Scientist: The target is the DUF3088 domain-containing protein from Novispirillum itersonii: MARDILYLLHPAFASETGVRQFCPDCMIVEGLLATVPGLREGLDIRYVDFPRPRQAIVDFVGPEKQGCPLLIRDTPQGRTVTEDMTEILTCLVHAHGVPAARGRVVL

The starting nanobody, numbered sequentially along its chain, is: QVQLVESGGGLVQAGGSLRLSCAASGNISRIYRMGWYRQTPGSQRELVATIIMDKNKPAGNTNYVDSVKGRFTISGDNAKNTVYLQMSSLKPEDTAVYYCNLMYVDSKTNLLYDYWGQGTQVTVSS

Modelled complex:
């Protein structure tokens, strides 16, 4: 079974107006990758640049969901694509050994 | 539930032109990606060109593999859910089976739908 795929924005980027920024939700994931043993190796981590269309994402799963973090999973019902951070954290906690998220809903 | 009908393949001399068409029917998302891929015997299927289709906007955001840039043009007709590939300055290296593809994610279930045509042969003689 293929590893779960997680698209992230590069940790630092320039906005459409040239302002240096970061993606807060992507940084939560980077913090988990840095601190949870084996997490990075258990996932297929892919980085994309800020500007849309994010062509690697569009090529892989189409244009409808390009927000990052983006989680792609192969399940018995098919391949799923979600940019919902609650769903992503739920997957990391329940399937990837990540500790429960304090102060956020994890289902 | 989505059907793709391809047309326009055939035999053509090097330097010539062909126009492929692919019409989609069925229950399709508001926004989706269509495109053309090609495959030669013994090789992996290669992306040729893609376009984003949107029922509420003109088709746009085209992407091409480097080997066809400047020679191939993808376009879309949103009203007919149809994509076209205009192939010009054809080379023997362009000989392949060309496949139409349609892809989208269902917003309610998060499931990816990925549909393929039957393929059409393009043969470019030297």
């Amino acid at each position: 079974m293929a590893r779960d795929i997680l698209y992230l924005l590069h940790p630092a980027f320039a906005s459409e107006t040239g302002v240096r920024q970061f993606c807060p939700d992507c940084m939560i994931v980077e913090g988990l990758l840095a601190t949870v043993p084996g997490l990075r190796e258990g996932l297929d981590i892919r980085y994309v640049d800020f500007p849309r269309p994010r062509q690697a994402i569009v090529d892989f799963v189409g244009p409808e969901k390009q927000g990052c973090p983006l989680l792609i999973r192969d399940t018995p019902q098919g391949r799923t694509v979600t940019e919902d951070m609650t769903e992503i954290l739920t997957c990391l906690v329940h399937a990837h050994g990540v500790p429960a998220a304090r102060g956020r809903v994890v289902l | 539930q989505v059907q793709l009908v391809e047309s326009g393949g055939g035999l053509v001399q090097a330097g010539g032109s062909l126009r492929l068409s692919c019409a989609a029917s069925g229950n399709i998302s508001r926004i989706y990606r269509m495109g053309w891929y090609r495959q030669t015997p013994g090789s992996q299927r290669e992306l040729v060109a893609t376009i984003i289709m949107d029922k509420n906007k003109p088709a746009g955001n085209t992407n091409y593999v480097d080997s066809v840039k400047g020679r191939f043009t993808i376009s879309g007709d949103n009203a007919k859910n149809t994509v076209y590939l205009q192939m010009s300055s054809l080379k023997p290296e362009d000989t392949a089976v060309y496949y139409c593809n349609l892809m989208y994610v269902d917003s309610k279930t998060n499931l990816l739908y990925d549909y393929w045509g039957q393929g059409t042969q393009v043969t470019v003689s030297s």

Colleague: Every structure and binding outcome here is a prediction, with no measurements behind it.

Scientist: The binder's Leu111, in CDR3, rests against the target's Gly78. Does Leu111Gly retain, exceed or fall short of the starting design's binding?

Colleague: It is predicted to fall short, with no reliable pose. Glycine probably sacrifices the packing and loosens the loop.

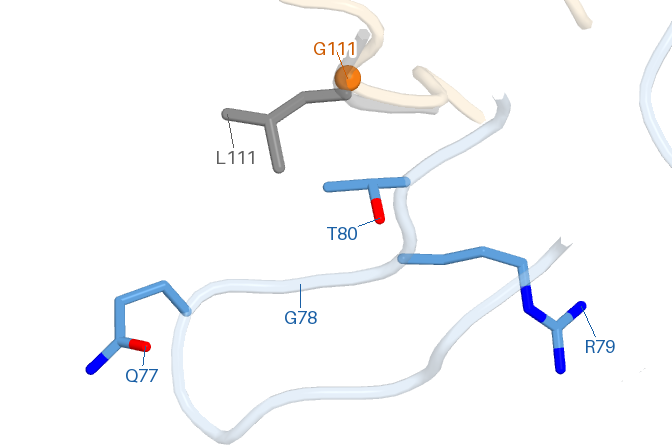
Leu111Gly beside the target's Gln77 to Thr80, with the old side chain gray, the new residue orange and target residues blue. Only one of the repeated predictions is pictured each time, with dashes for its possible hydrogen bonds; the text follows the consensus of the predictions, so the two can differ.

Scientist: The binder's Thr50, in CDR2, grazes the target's Gln55 and Asp59. Does Thr50Phe improve or worsen binding?

Colleague: It worsens predicted binding, and the model finds no convincing placement. The ring may be too bulky beside that target helix.

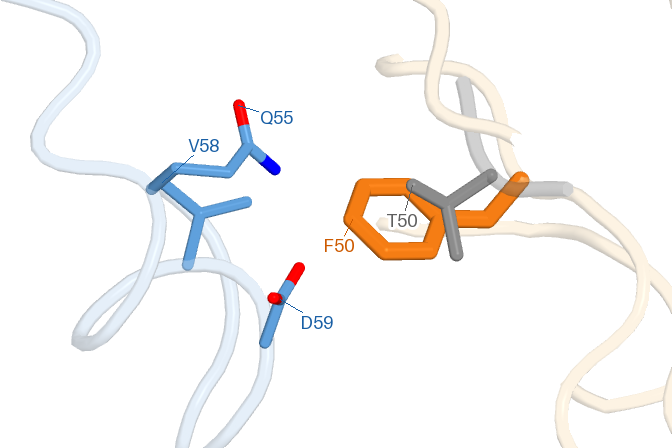
Thr50Phe with the target's Gln55, Val58 and Asp59.

Scientist: In CDR1, Tyr32 only brushes the target's Pro63. How would you describe the impact of Tyr32Glu?

Colleague: Strongly negative in the prediction, leaving no dependable pose. Repulsion from the target's nearby Glu64 is one possible cause.

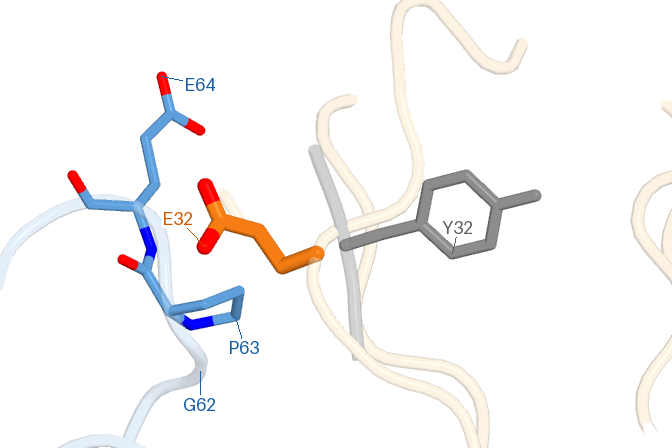
Tyr32Glu laid onto the earlier pose, with the target's Gly62, Pro63 and Glu64.

Scientist: Its neighbor Ile31 lies against the target's Pro63. Is Ile31Tyr worth synthesizing for tighter binding?

Colleague: Yes, it is predicted to bind better and becomes the best design so far. Tyrosine covers both Pro63 and Glu64, and aromatic rings often sit well on proline. That seems to outweigh lost hydrogen bonds from the binder's Ser29 to Glu64 and from its Arg33 to the target's Val58 backbone.

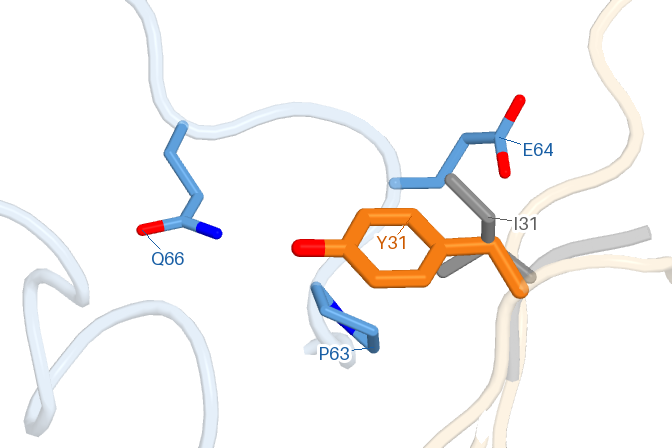
Ile31Tyr with the target's Pro63, Glu64 and Gln66.

Scientist: With Tyr31 in place, Tyr32 still skims the target's Pro63. Does Tyr32Gln compromise binding?

Colleague: No, the predictions roughly match, so Tyr32 stays. Glutamine makes only glancing contact with Pro63 and Glu64. Its resemblance to glutamate, minus the charge, fits the repulsion idea.

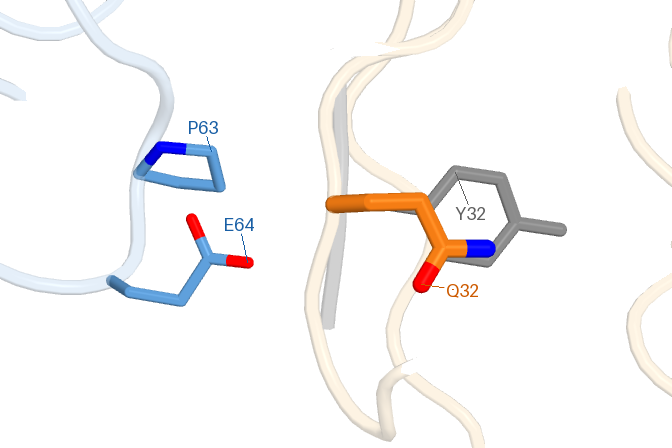
Tyr32Gln with the target's Pro63 and Glu64.

Scientist: Ser29, also in CDR1, now just grazes the target's Glu64. Does Ser29Thr retain, exceed or fall short of the best design so far?

Colleague: It retains the predicted binding, and serine stays. Threonine is equally peripheral, so its extra methyl apparently adds little.

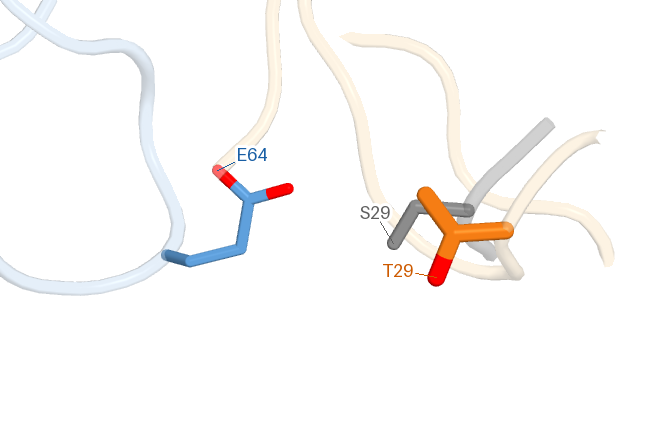
Ser29Thr with the target's Glu64.

Scientist: Leu111 now lies against the target's Gln77 and Gly78. Does Leu111Ala improve or worsen binding?

Colleague: It sharply worsens predicted binding, with no trustworthy pose. Alanine lacks glycine's flexibility, so the shared problem is probably losing leucine's nonpolar bulk.

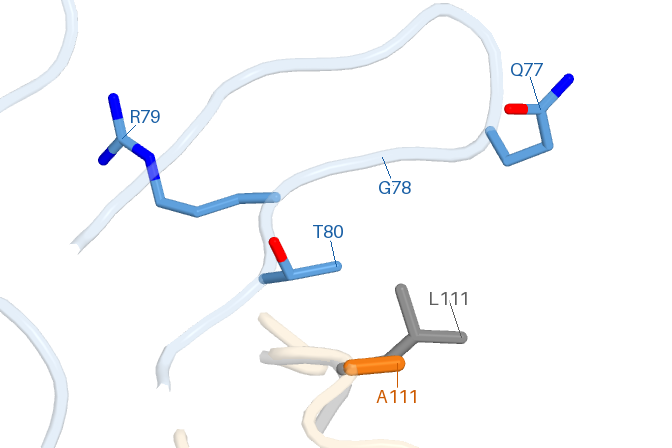
Leu111Ala with the target's Gln77 to Thr80.

Scientist: Arg33, in CDR1, contacts the target's Val58 and Asp59 and hydrogen-bonds to the Asp59 backbone. What is the impact of Arg33Val?

Colleague: Strongly positive in the prediction, making this candidate the best design so far. Valine nestles against the target's Val58, Gly62 and Pro63, while the binder's Thr50 gains a hydrogen bond to Asp59. A compact, nonpolar side chain seems to suit this patch and may let Thr50 approach.

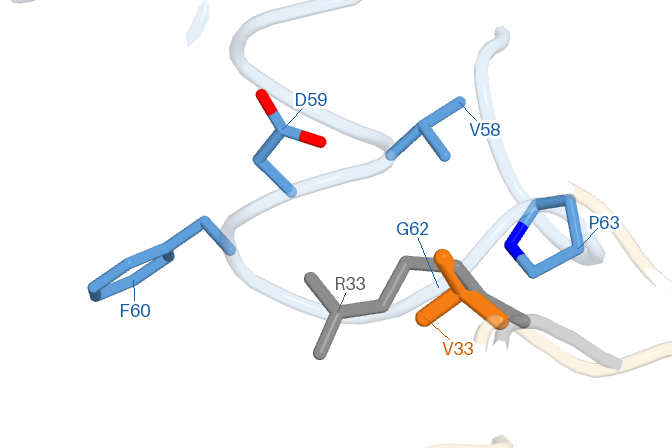
Arg33Val with the target's Val58, Asp59, Phe60, Gly62 and Pro63.

Scientist: Next to Val33, Tyr32 keeps its faint contact with the target's Pro63. Is Tyr32Gln worth making on this background?

Colleague: No, here it is predicted to bind worse, so tyrosine stays. Glutamine still grazes Pro63, and the contacts don't explain the drop. A swap that looks neutral in one design need not be in another.

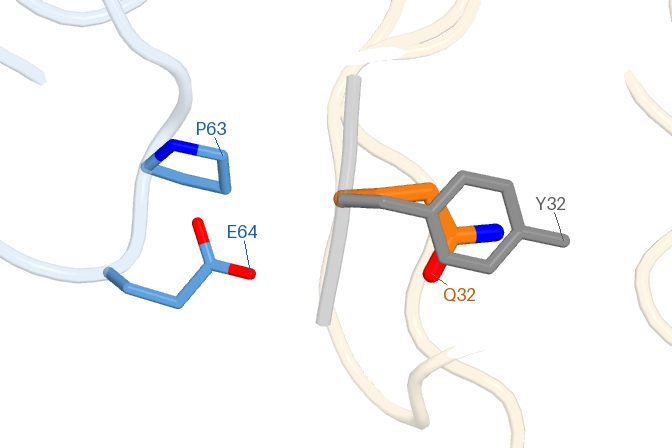
Tyr32Gln in the Val33 design, with the target's Pro63 and Glu64.

Scientist: Thr50 now presses against the target's Asp59 and hydrogen-bonds to it. Does Thr50Tyr compromise binding?

Colleague: Yes, severely in the prediction, and the pose shifts. Tyrosine reaches the target's Pro63 and hydrogen-bonds to Gln66, but the binder's Tyr31 leaves Pro63 and its Val33 leaves Val58 and Gly62. As with phenylalanine, the ring probably doesn't fit the original arrangement.

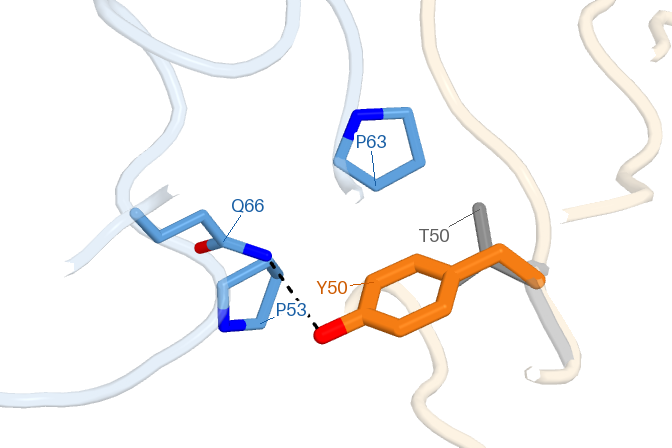
Thr50Tyr with the target's Pro53, Pro63 and Gln66, the old binder laid onto the new pose.

Scientist: Met103, in CDR3, leans on the target's Phe60. Does Met103Lys retain, exceed or fall short of the best design so far?

Colleague: It is predicted to exceed it, and we carry it forward. Lysine lies along the target's Phe60 and Val61 and hydrogen-bonds to the Asp59 backbone, while the binder's Val105 also gains contact with Val61. Lysine's flexible chain likely preserves methionine's packing while adding a charged tip suited to a backbone carbonyl.

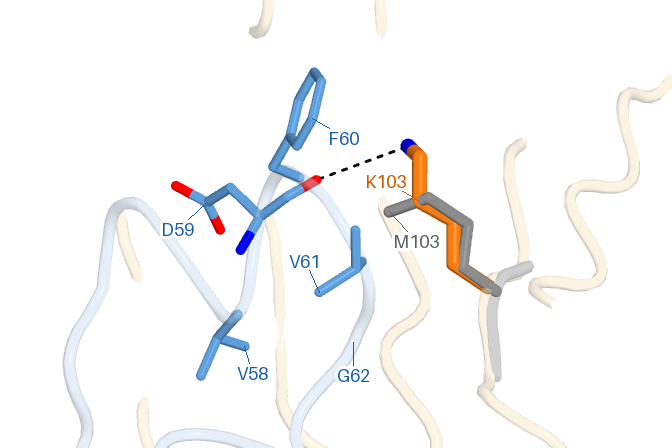
Met103Lys with the target's Val58 to Gly62.

Scientist: Val105, further along CDR3, sits against the target's Val61, Lys65 and Val81. Does Val105Tyr improve or worsen binding?

Colleague: Predicted binding is far worse. Tyrosine trades Val61 for the target's Glu64, and the binder's Asn110 loses its hydrogen bonds to Lys65 and the Val81 backbone. The ring probably pries the loop away from the target's strand.

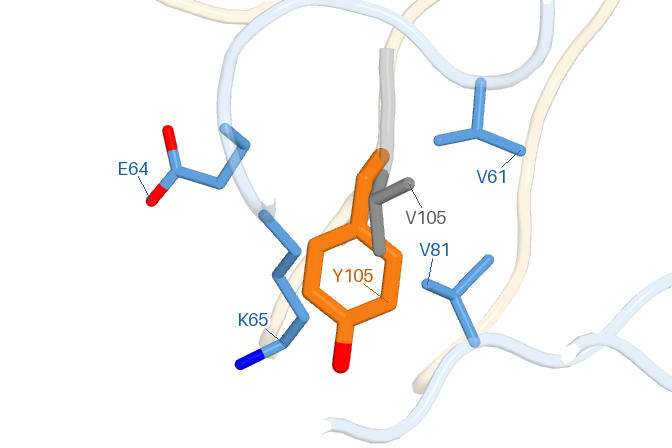
Val105Tyr with the target's Val61, Glu64, Lys65 and Val81.

Scientist: Tyr32 remains at the fringe of the target's Pro63. How would you describe the impact of Tyr32Phe?

Colleague: Negligible, most likely, so we keep tyrosine. Phenylalanine makes the same light contact, suggesting the hydroxyl contributes little.

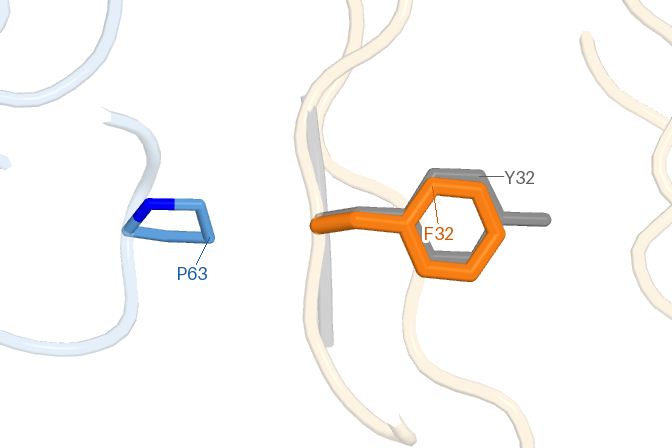
Tyr32Phe with the target's Pro63.

Scientist: Lys103 hydrogen-bonds to the target's Asp59 backbone and lines Phe60 and Val61. Is Lys103His worth synthesizing?

Colleague: No, it is expected to bind much worse. Histidine hydrogen-bonds to the target's backbone at Val58, Asp59 and Gly62, yet lets go of Phe60. The binder's Tyr31, Thr50 and Ile52 also lose packing on the target's Glu64, Asp59 and Pro53, respectively. The short, rigid ring may make its bonds at the expense of the wider fit.

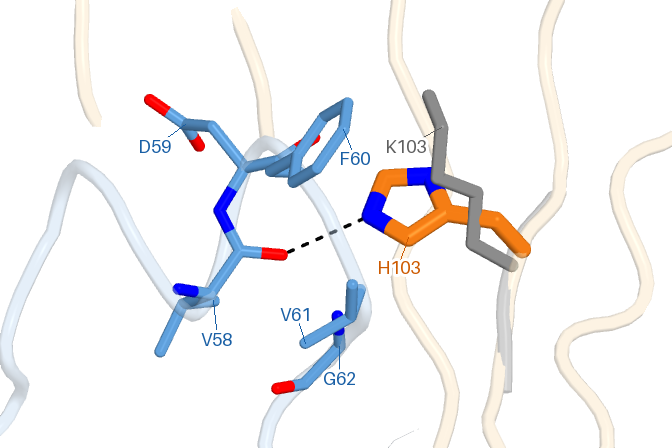
Lys103His with the target's Val58 to Gly62.

Scientist: Val105 still meets the target's Val61, Lys65 and Val81. Does Val105Thr compromise binding?

Colleague: No, it is predicted to match, and valine stays. Threonine keeps Lys65 and Val81 and hydrogen-bonds to the Val61 backbone, though the binder's Lys103 loses its Val61 contact. Given the tyrosine result, size seems to matter more here than polarity.

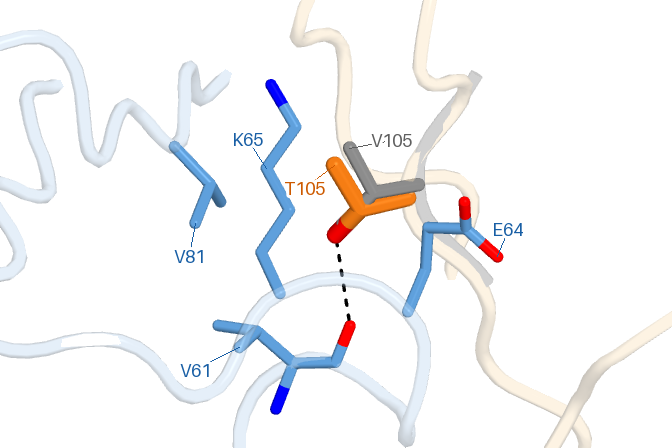
Val105Thr with the target's Val61, Glu64, Lys65 and Val81.

Scientist: Tyr32 again has only that light contact with the target's Pro63. Does Tyr32Ile retain, exceed or fall short of the best design so far?

Colleague: It retains the predicted binding and is not adopted. Isoleucine also just brushes Pro63, so a ring appears unnecessary here.

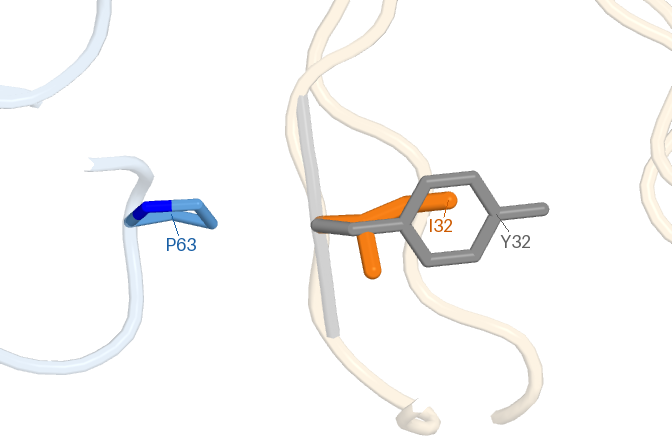
Tyr32Ile with the target's Pro63.

Scientist: Which design comes out best overall?

Colleague: The one combining Ile31Tyr, Arg33Val and Met103Lys, which has a confidently modelled interface and is predicted to bind far better than the start: QVQLVESGGGLVQAGGSLRLSCAASGNISRYYVMGWYRQTPGSQRELVATIIMDKNKPAGNTNYVDSVKGRFTISGDNAKNTVYLQMSSLKPEDTAVYYCNLKYVDSKTNLLYDYWGQGTQVTVSS

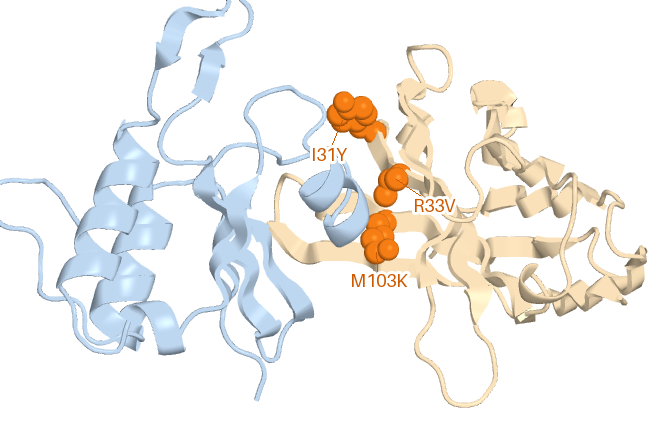
The final complex, with the target pale blue, the binder pale orange and the changed side chains as orange spheres.

Scientist: What does this target want from a binder?

Colleague: The predictions favor a close fit over the target's helix and loop from Val58 to Lys65. On the binder, that means tyrosine at 31 covering Pro63 and Glu64, and compact valine at 33 against Val58 and Gly62. They also favor small, polar threonine at 50 bonding to Asp59, and flexible lysine at 103 reaching the Asp59 backbone across Phe60 and Val61.

Toward the target's strand, they favor valine or threonine at 105 and leucine's bulk at 111. The binder's Asn110 and Leu112 pair backbone to backbone with the target's Val81 and Arg79, and its Ile52 covers the target's Pro53, Val58 and Pro63, though none of those three binder positions is varied.

The predictions disfavor rings at binder positions 50 and 105, histidine at 103, and glycine or alanine at 111. Position 32 tolerates tyrosine, phenylalanine or isoleucine, but glutamate fares badly and glutamine is unreliable. Throughout, extra hydrogen bonds seem to help only when the surrounding packing survives.